Engineer: The target is a Prevent-host-death family protein from Bifidobacterium, with this sequence: MTIFQASDLAAKRTEVLQAARDGKAVIRDPQGQGLVMLPENRLQNLEQYNQWSLHLERLRRIIASGRRPSIAELGELAWLRVFDNEDLESFCEDLSDQLIACSADEDYSQLEQMIKEWKVTAGQLEDPLRKRILLHNGVDPDDFDDAKPFMEQDNVQ

The starting nanobody is: DVQLVESGGGLVQPGGSLRLSCAASGFTFSDYTMGWFRQAPGKEREFIGAINKDGGSTYYAVSEKGRFTISRDNSKNTLYLQMNSLRPEDTAVYYCAASSGKSIPYLIRSPDYWGQGTLVTVSS

Structure prediction before any mutation:
């Protein structure tokens, strides 16, 4: 692997660009720091792998505890709250399989499609917490629509 | 060969109830996630709800608003749909479906097997 100097950005521009296209160009700046130039999609793939691997690890730790994850624990994955832990385990299994396949293929489009399909499914499902809240207050869920507030705000029967 | 046979459909008045059954054969029923779908004339097939392999979790479409209850009896290889407070908008052909898939998205998107359907008509 050739390490370029900062002056090579001008004097050997074609060689630096070709090294980047071939995987990465390693450049030492005037302060002696190592910098890299690489294809944009390769960086995006590494960032996607890192982000989803961390989500996967965090989800697995929560599920292994045996309790249902809270909305706060899910964070940006709060849309998963409609699934029970068995289905969350299936999500983690699918995610793990896609991370392995997408990393080997250097193409994350199928991971993105898998996530999209899980999100679409989640949007179709009734939130169990919302249903339990409505039933706890002794009101038929069919009687609730967007226009009727929670019962303590309505002083008429 | 795999068969899913729905039964229990028919004509019912608004506000009435029906219980649909889906008898399964040709595969190990307890290994499959099961679900109900319906298709009204001129509309796309619509997901109603699903139940996991052991019956421990049920999922319902947001649109169904708690009127339907899904259950299964693995000893009888049968899936059930209890429909209450029926409305004319519930008129459709009702299908059961099965997926060996690991997750509910696989059942909803691409079930392995479909039944032939049973017609439910809600009319005064």
């Amino acid at each position: 692997m050739t390490i370029f100097q900062a002056s090579d950005l001008a004097a050997k521009r074609t060689e630096v660009l070709q090294a980047a296209r071939d995987g990465k160009a390693v450049i030492r700046d005037p302060q002696g720091q190592g910098l890299v130039m690489l294809p944009e999609n390769r960086l995006q793939n590494l960032e996607q792998y890192n982000q989803w691997s961390l989500h996967l690890e965090r989800l697995r730790r929560i599920i292994a505890s045996g309790r249902r994850p809270s909305i706060a624990e899910l964070g940006e994955l709060a849309w998963l709250r409609v699934f029970d832990n068995e289905d969350l385990e299936s999500f983690c299994e699918d995610l793990s399989d896609q991370l392995i396949a997408c990393s080997a293929d250097e193409d994350y489009s199928q991971l993105e499609q898998m996530i999209k399909e899980w999100k679409v499914t989640a949007g179709q499902l009734e939130d169990p917490l919302r249903k339990r809240i409505l039933l706890h207050n002794g009101v038929d869920p069919d009687d609730f629509d967007d226009a009727k507030p929670f019962m303590e705000q309505d002083n008429v029967q | 060969d795999v068969q899913l046979v729905e039964s229990g459909g028919g004509l019912v008045q608004p506000g009435g109830s029906l219980r649909l059954s889906c008898a399964a054969s040709g595969f190990t029923f307890s290994d499959y996630t099961m679900g109900w779908f319906r298709q009204a004339p001129g509309k796309e097939r619509e997901f109603i709800g699903a139940i996991n392999k052991d019956g421990g979790s049920t999922y319902y479409a947001v649109s169904e608003k708690g009127r339907f209850t899904i259950s299964r009896d693995n000893s009888k290889n049968t899936l059930y749909l209890q429909m209450n407070s029926l409305r004319p908008e519930d008129t459709a052909v009702y299908y059961c479906a099965a997926s060996s898939g690991k997750s509910i998205p696989y059942l909803i998107r691409s079930p392995d097997y479909w039944g032939q359907g049973t017609l439910v008509t809600v009319s005064s």

Analyst: All structures and binding outcomes here are computed predictions, with no measurements behind them.

Engineer: The binder's R109 rests against target E117 and forms a salt bridge with it. Is R109K harmful or helpful to the complex?

Analyst: Neither; it is predicted to be roughly neutral, so the starting design remains the current lead. The binder shifts, but lysine keeps the salt bridge, as its shared positive charge would suggest.

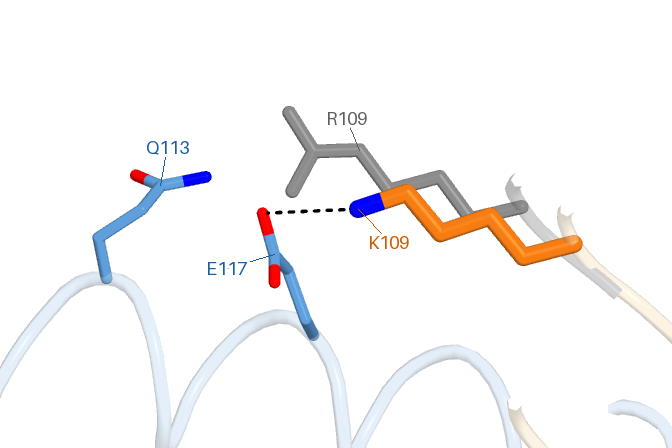
R109K is shown with the old side chain gray, the new one orange, and target Q113 and E117 blue. Throughout, dashed lines are the polar contacts of just the one model drawn; the discussion ignores those that don't recur across predictions.

Engineer: Would D31I, at a CDR1 position with no steady target contact, be a step backward?

Analyst: Yes, predicted binding worsens. The mutant has no reliable placement on the target, and the contacts don't explain why.

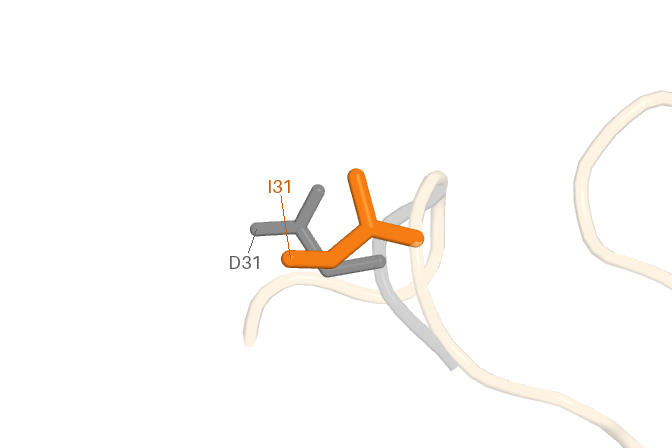
D31I is overlaid on the earlier pose, with no target residue close enough to draw.

Engineer: In CDR3, the backbone of K102 hydrogen-bonds to target S90. Evaluate the effect of K102Y on affinity.

Analyst: Predicted affinity decreases, and the bound arrangement becomes uncertain. Tyrosine has the same backbone, so the cause may be its bulk or the loss of positive charge near an acidic surface.

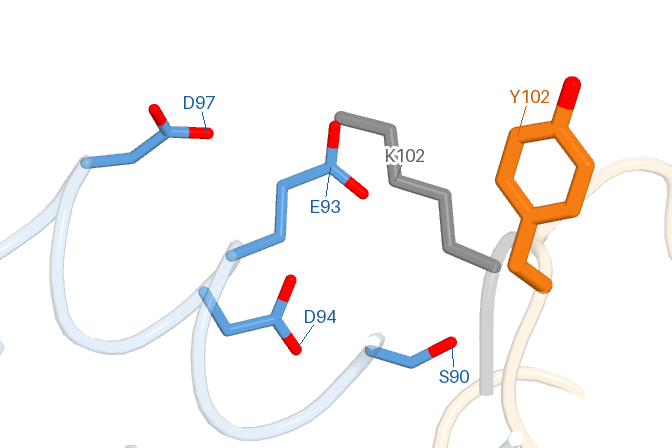
K102Y is overlaid on the earlier pose beside target S90, E93, D94 and D97.

Engineer: Back at the binder's salt bridge to target E117, does R109V reduce affinity?

Analyst: No, it leaves computed affinity about as it is, and the current lead stays. In a shifted pose, valine only grazes target T121. The salt bridge is gone, which suggests it is dispensable.

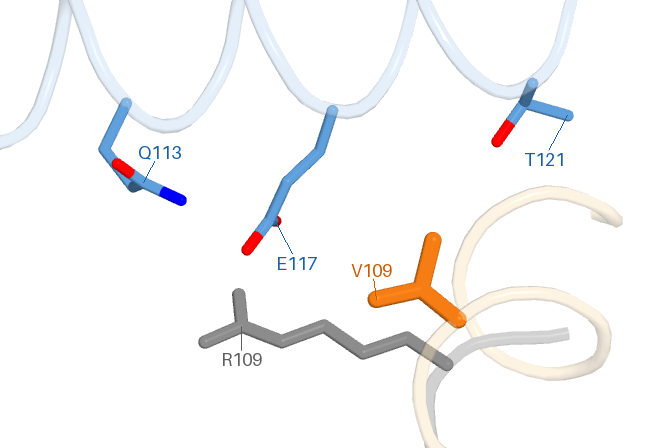
R109V is shown with target Q113, E117 and T121.

Engineer: N52 in CDR2 hydrogen-bonds to target E86. What is your verdict on N52V: a help, a hindrance, or neither?

Analyst: A hindrance, by prediction, with no convincing pose. Valine's side chain cannot donate a hydrogen bond, so it probably makes a poor neighbour for that carboxylate.

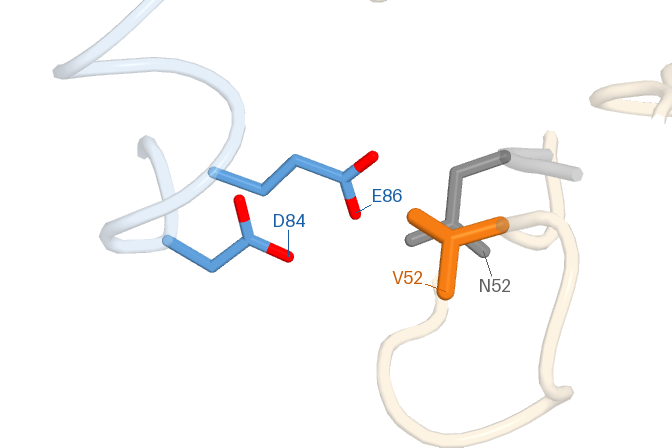
N52V is shown with target D84 and E86.

Engineer: S103 in CDR3 lies against target W118. How would you characterise the impact of S103I on the bound state?

Analyst: The modelled bound state is destabilised, and the binder cannot be placed with confidence. Isoleucine may be too large or too nonpolar for the space serine occupies.

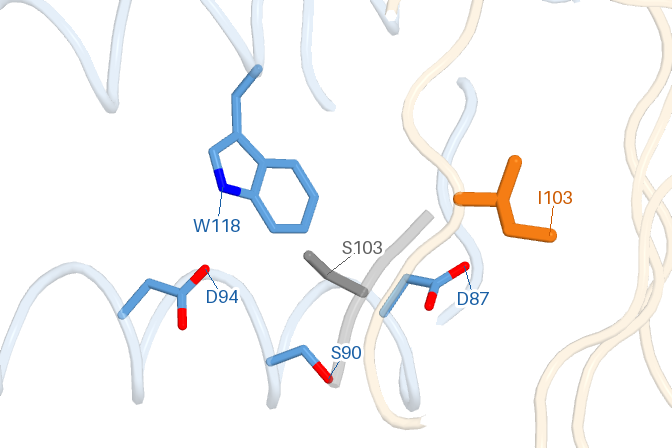
S103I is overlaid on the earlier pose beside target D87, S90, D94 and W118.

Engineer: Take the same serine beside target W118. Is S103T harmful or helpful?

Analyst: Roughly neutral in the prediction, so serine stays. The pose adjusts, and threonine touches target S90 as well as W118. A small side chain with a hydroxyl seems acceptable here.

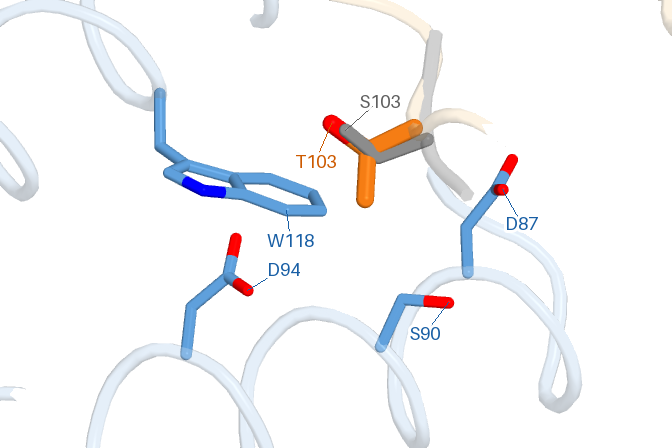
S103T is shown with target D87, S90, D94 and W118, the old binder overlaid on the new pose.

Engineer: I108 in CDR3 just brushes target T121 and Q124. Would I108E be a step backward?

Analyst: Yes, binding is expected to worsen, and no dependable pose emerges. Adding negative charge against an acidic target may be costly, as may giving up a hydrophobic side chain.

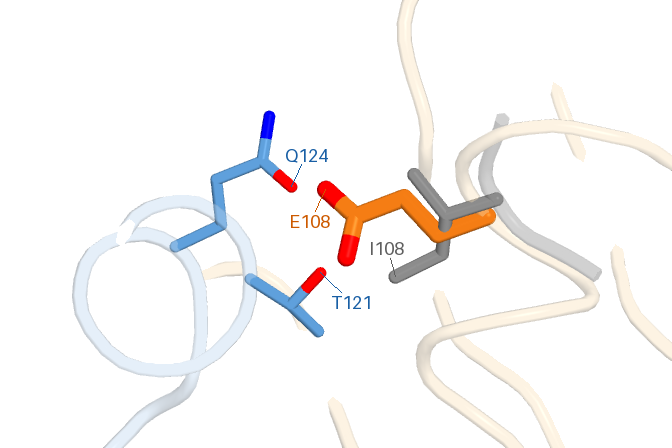
I108E is overlaid on the earlier pose beside target T121 and Q124.

Engineer: Return to binder N52 and its hydrogen bond to target E86. How does N52R affect affinity?

Analyst: Predicted affinity increases, and this mutant becomes the current lead. The binder repositions, with arginine lying against E86 and forming salt bridges to target D84, E86 and D87. Its long reach and positive charge likely suit this acidic cluster, where asparagine offers only neutral hydrogen bonding and valine no polar group.

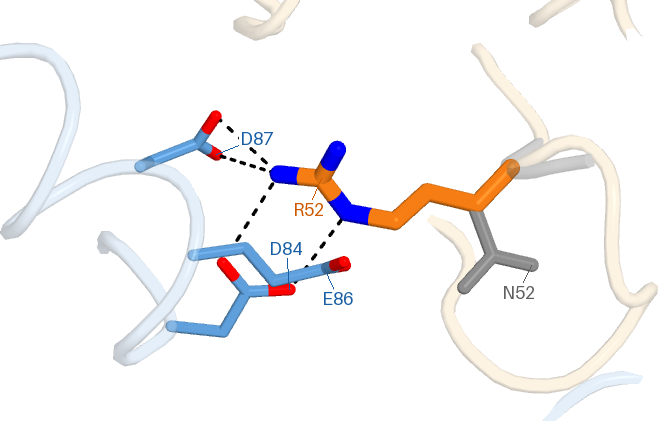
N52R is shown with target D84, E86 and D87, the old binder overlaid on the new pose.

Engineer: In that lead, P105 of CDR3 sits against target F83, W118 and T121. Does P105F reduce affinity?

Analyst: No, it raises predicted affinity by a large margin and joins N52R in the current lead. Phenylalanine presses against the target's helical residues E117, W118 and T121. As the pose changes, binder I104 gains packing with target F83, and binder I108 with target T121 and L125. The broad ring probably covers the helix better, and removing proline may also let the loop settle differently.

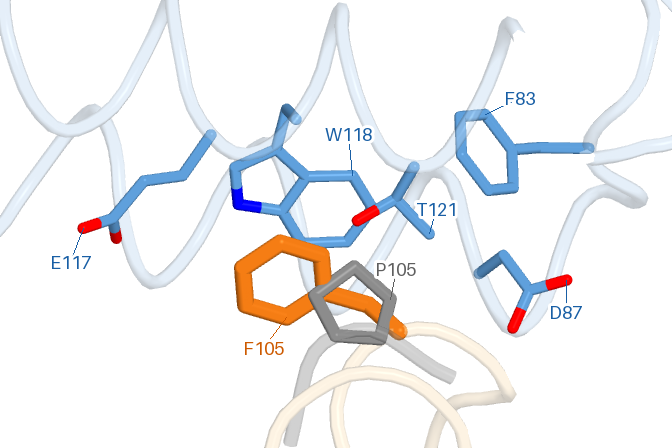
P105F is shown with target F83, D87, E117, W118 and T121.

Engineer: G56 in CDR2 makes only glancing contact with target N155. Is G56H a help, a hindrance, or neither?

Analyst: Neither, really, as modelled, so it is not carried forward. Histidine finds no lasting partner, which may be why it adds nothing. The pose moves and binder K102 loses a salt bridge to target E93, with no evident net cost.

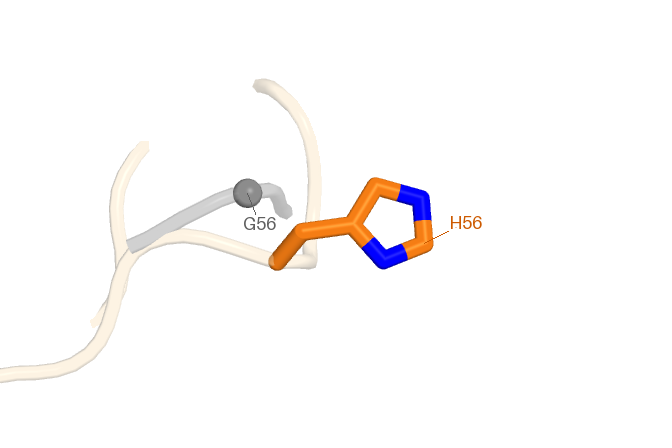
G56H is shown with no target residue close enough to draw.

Engineer: Binder I104 contacts target F83 and D87, and its backbone hydrogen-bonds to D87. What does I104V do to the bound state?

Analyst: The computed bound state is stabilised, and the current lead takes on this replacement. Valine keeps the F83 contact and the backbone bond but no longer packs against D87. With the pose shifted, binder Y106 gains contact with target S90, while binder K102 loses its bridge to target E93. The shorter side chain may let the loop seat more comfortably.

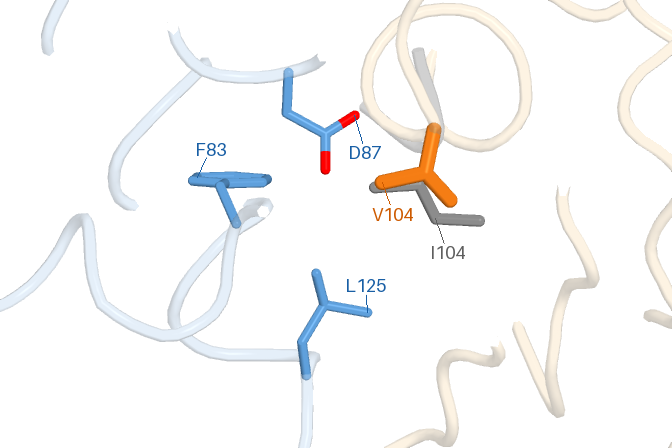
I104V is shown with target F83, D87 and L125.

Engineer: S57 in CDR2 hydrogen-bonds to target D84. Is S57A harmful or helpful?

Analyst: Neither; predicted binding is about the same, and the current lead keeps serine. Alanine only skims D84, while binder Y59 gains packing against target D87. Either that compensates or the lost hydrogen bond contributes little.

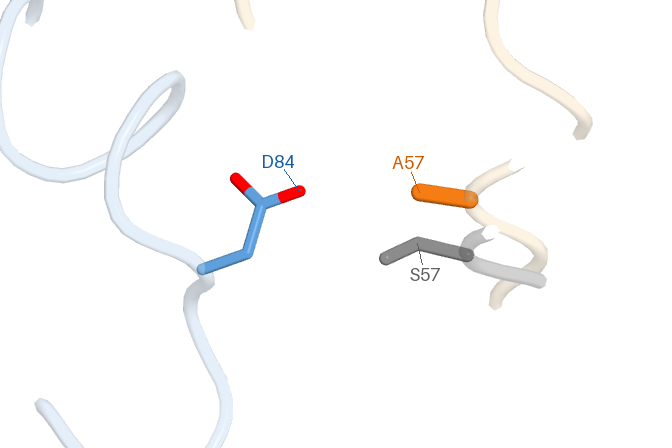
S57A is shown with target D84.

Engineer: Binder K102 now has only faint contact with target E86, D87, S90 and E93. Would K102N be a step backward?

Analyst: Yes, modelled binding worsens. Asparagine touches and hydrogen-bonds to E86, and the backbone of binder F105 gains a bond to D87. But in the altered pose, binder S57 and Y59 lose their hydrogen bonds to target D84 and D87 respectively, and binder S103 loses its packing against D87. Since tyrosine also fares worse here, lysine's charge may matter even without a steady salt bridge.

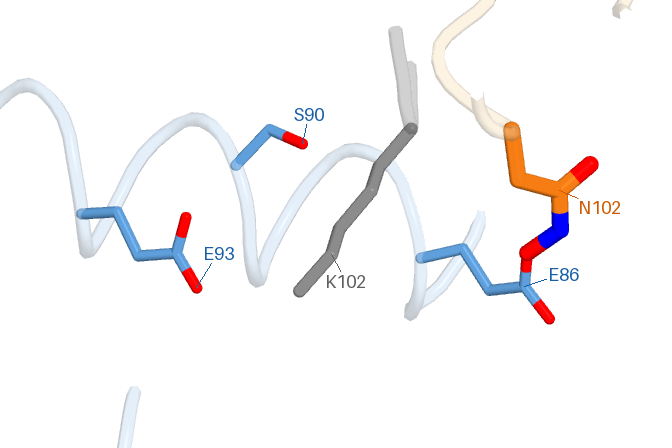
K102N is shown with target E86, S90 and E93.

Engineer: Binder F105 covers target E117, W118 and T121. Evaluate the effect of F105L on affinity.

Analyst: Expected affinity decreases. Leucine still reaches W118 and T121 but misses E117. The pose moves, and binder Y59 gains packing with target F83 and D87 and a hydrogen bond to the backbone of target D84. However, binder S103 loses its bond and packing with D87, and binder Y106 comes away from target S90. The larger, flat ring apparently supports the surrounding loop better than leucine does.

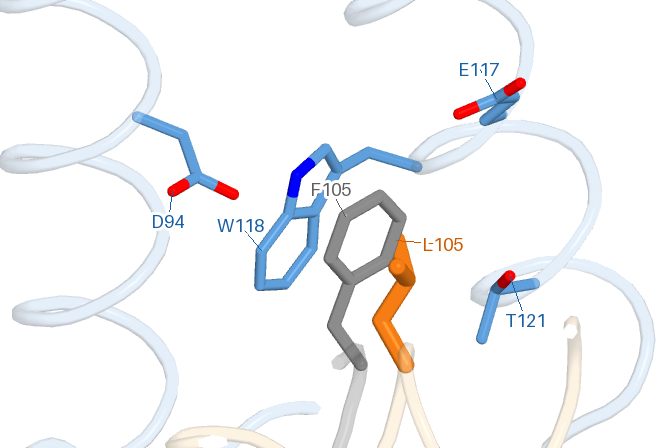
F105L is shown with target D94, E117, W118 and T121.

Engineer: Which design ranks best overall?

Analyst: N52R/I104V/P105F, which has a confidently modelled interface and is predicted to bind far better than the start. Its sequence is: DVQLVESGGGLVQPGGSLRLSCAASGFTFSDYTMGWFRQAPGKEREFIGAIRKDGGSTYYAVSEKGRFTISRDNSKNTLYLQMNSLRPEDTAVYYCAASSGKSVFYLIRSPDYWGQGTLVTVSS

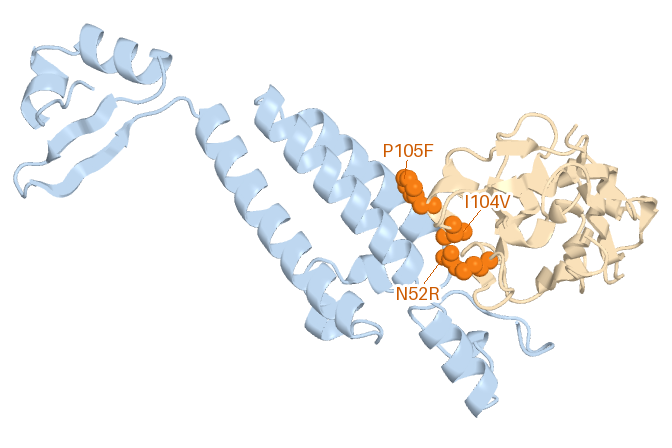
The whole final complex is shown with the target pale blue, the binder pale orange, and the side chains of N52R/I104V/P105F as orange spheres.

Engineer: What does this target want from a binder?

Analyst: The predictions favor positive charge and hydrogen-bond donors facing target D84, E86 and D87. Binder R52 supplies the salt bridges, with hydrogen bonds from S57, Y59, S103 and the V104 backbone, and lysine is preferred nearby at 102.

They also favor well-fitted hydrophobic packing from CDR3: an aromatic ring at 105 against target E117, W118 and T121, a compact valine at 104 against target F83, and isoleucine at 108 against target T121 and L125. Binder Y106 adds a hydrogen bond to target D94. In the framework, F47 and V62 meet target L125, and the backbones of binder Y60 and V62 pair with those of target E126 and Q124, though no mutant tests these framework residues or Y106.

Binder positions 56, 57 and 109 tolerate the replacements tried. The predictions argue against valine at 52, a neutral replacement at 102, a bulky nonpolar side chain at 103, trading the ring at 105 for leucine, negative charge at 108 and, for unclear reasons, isoleucine at 31.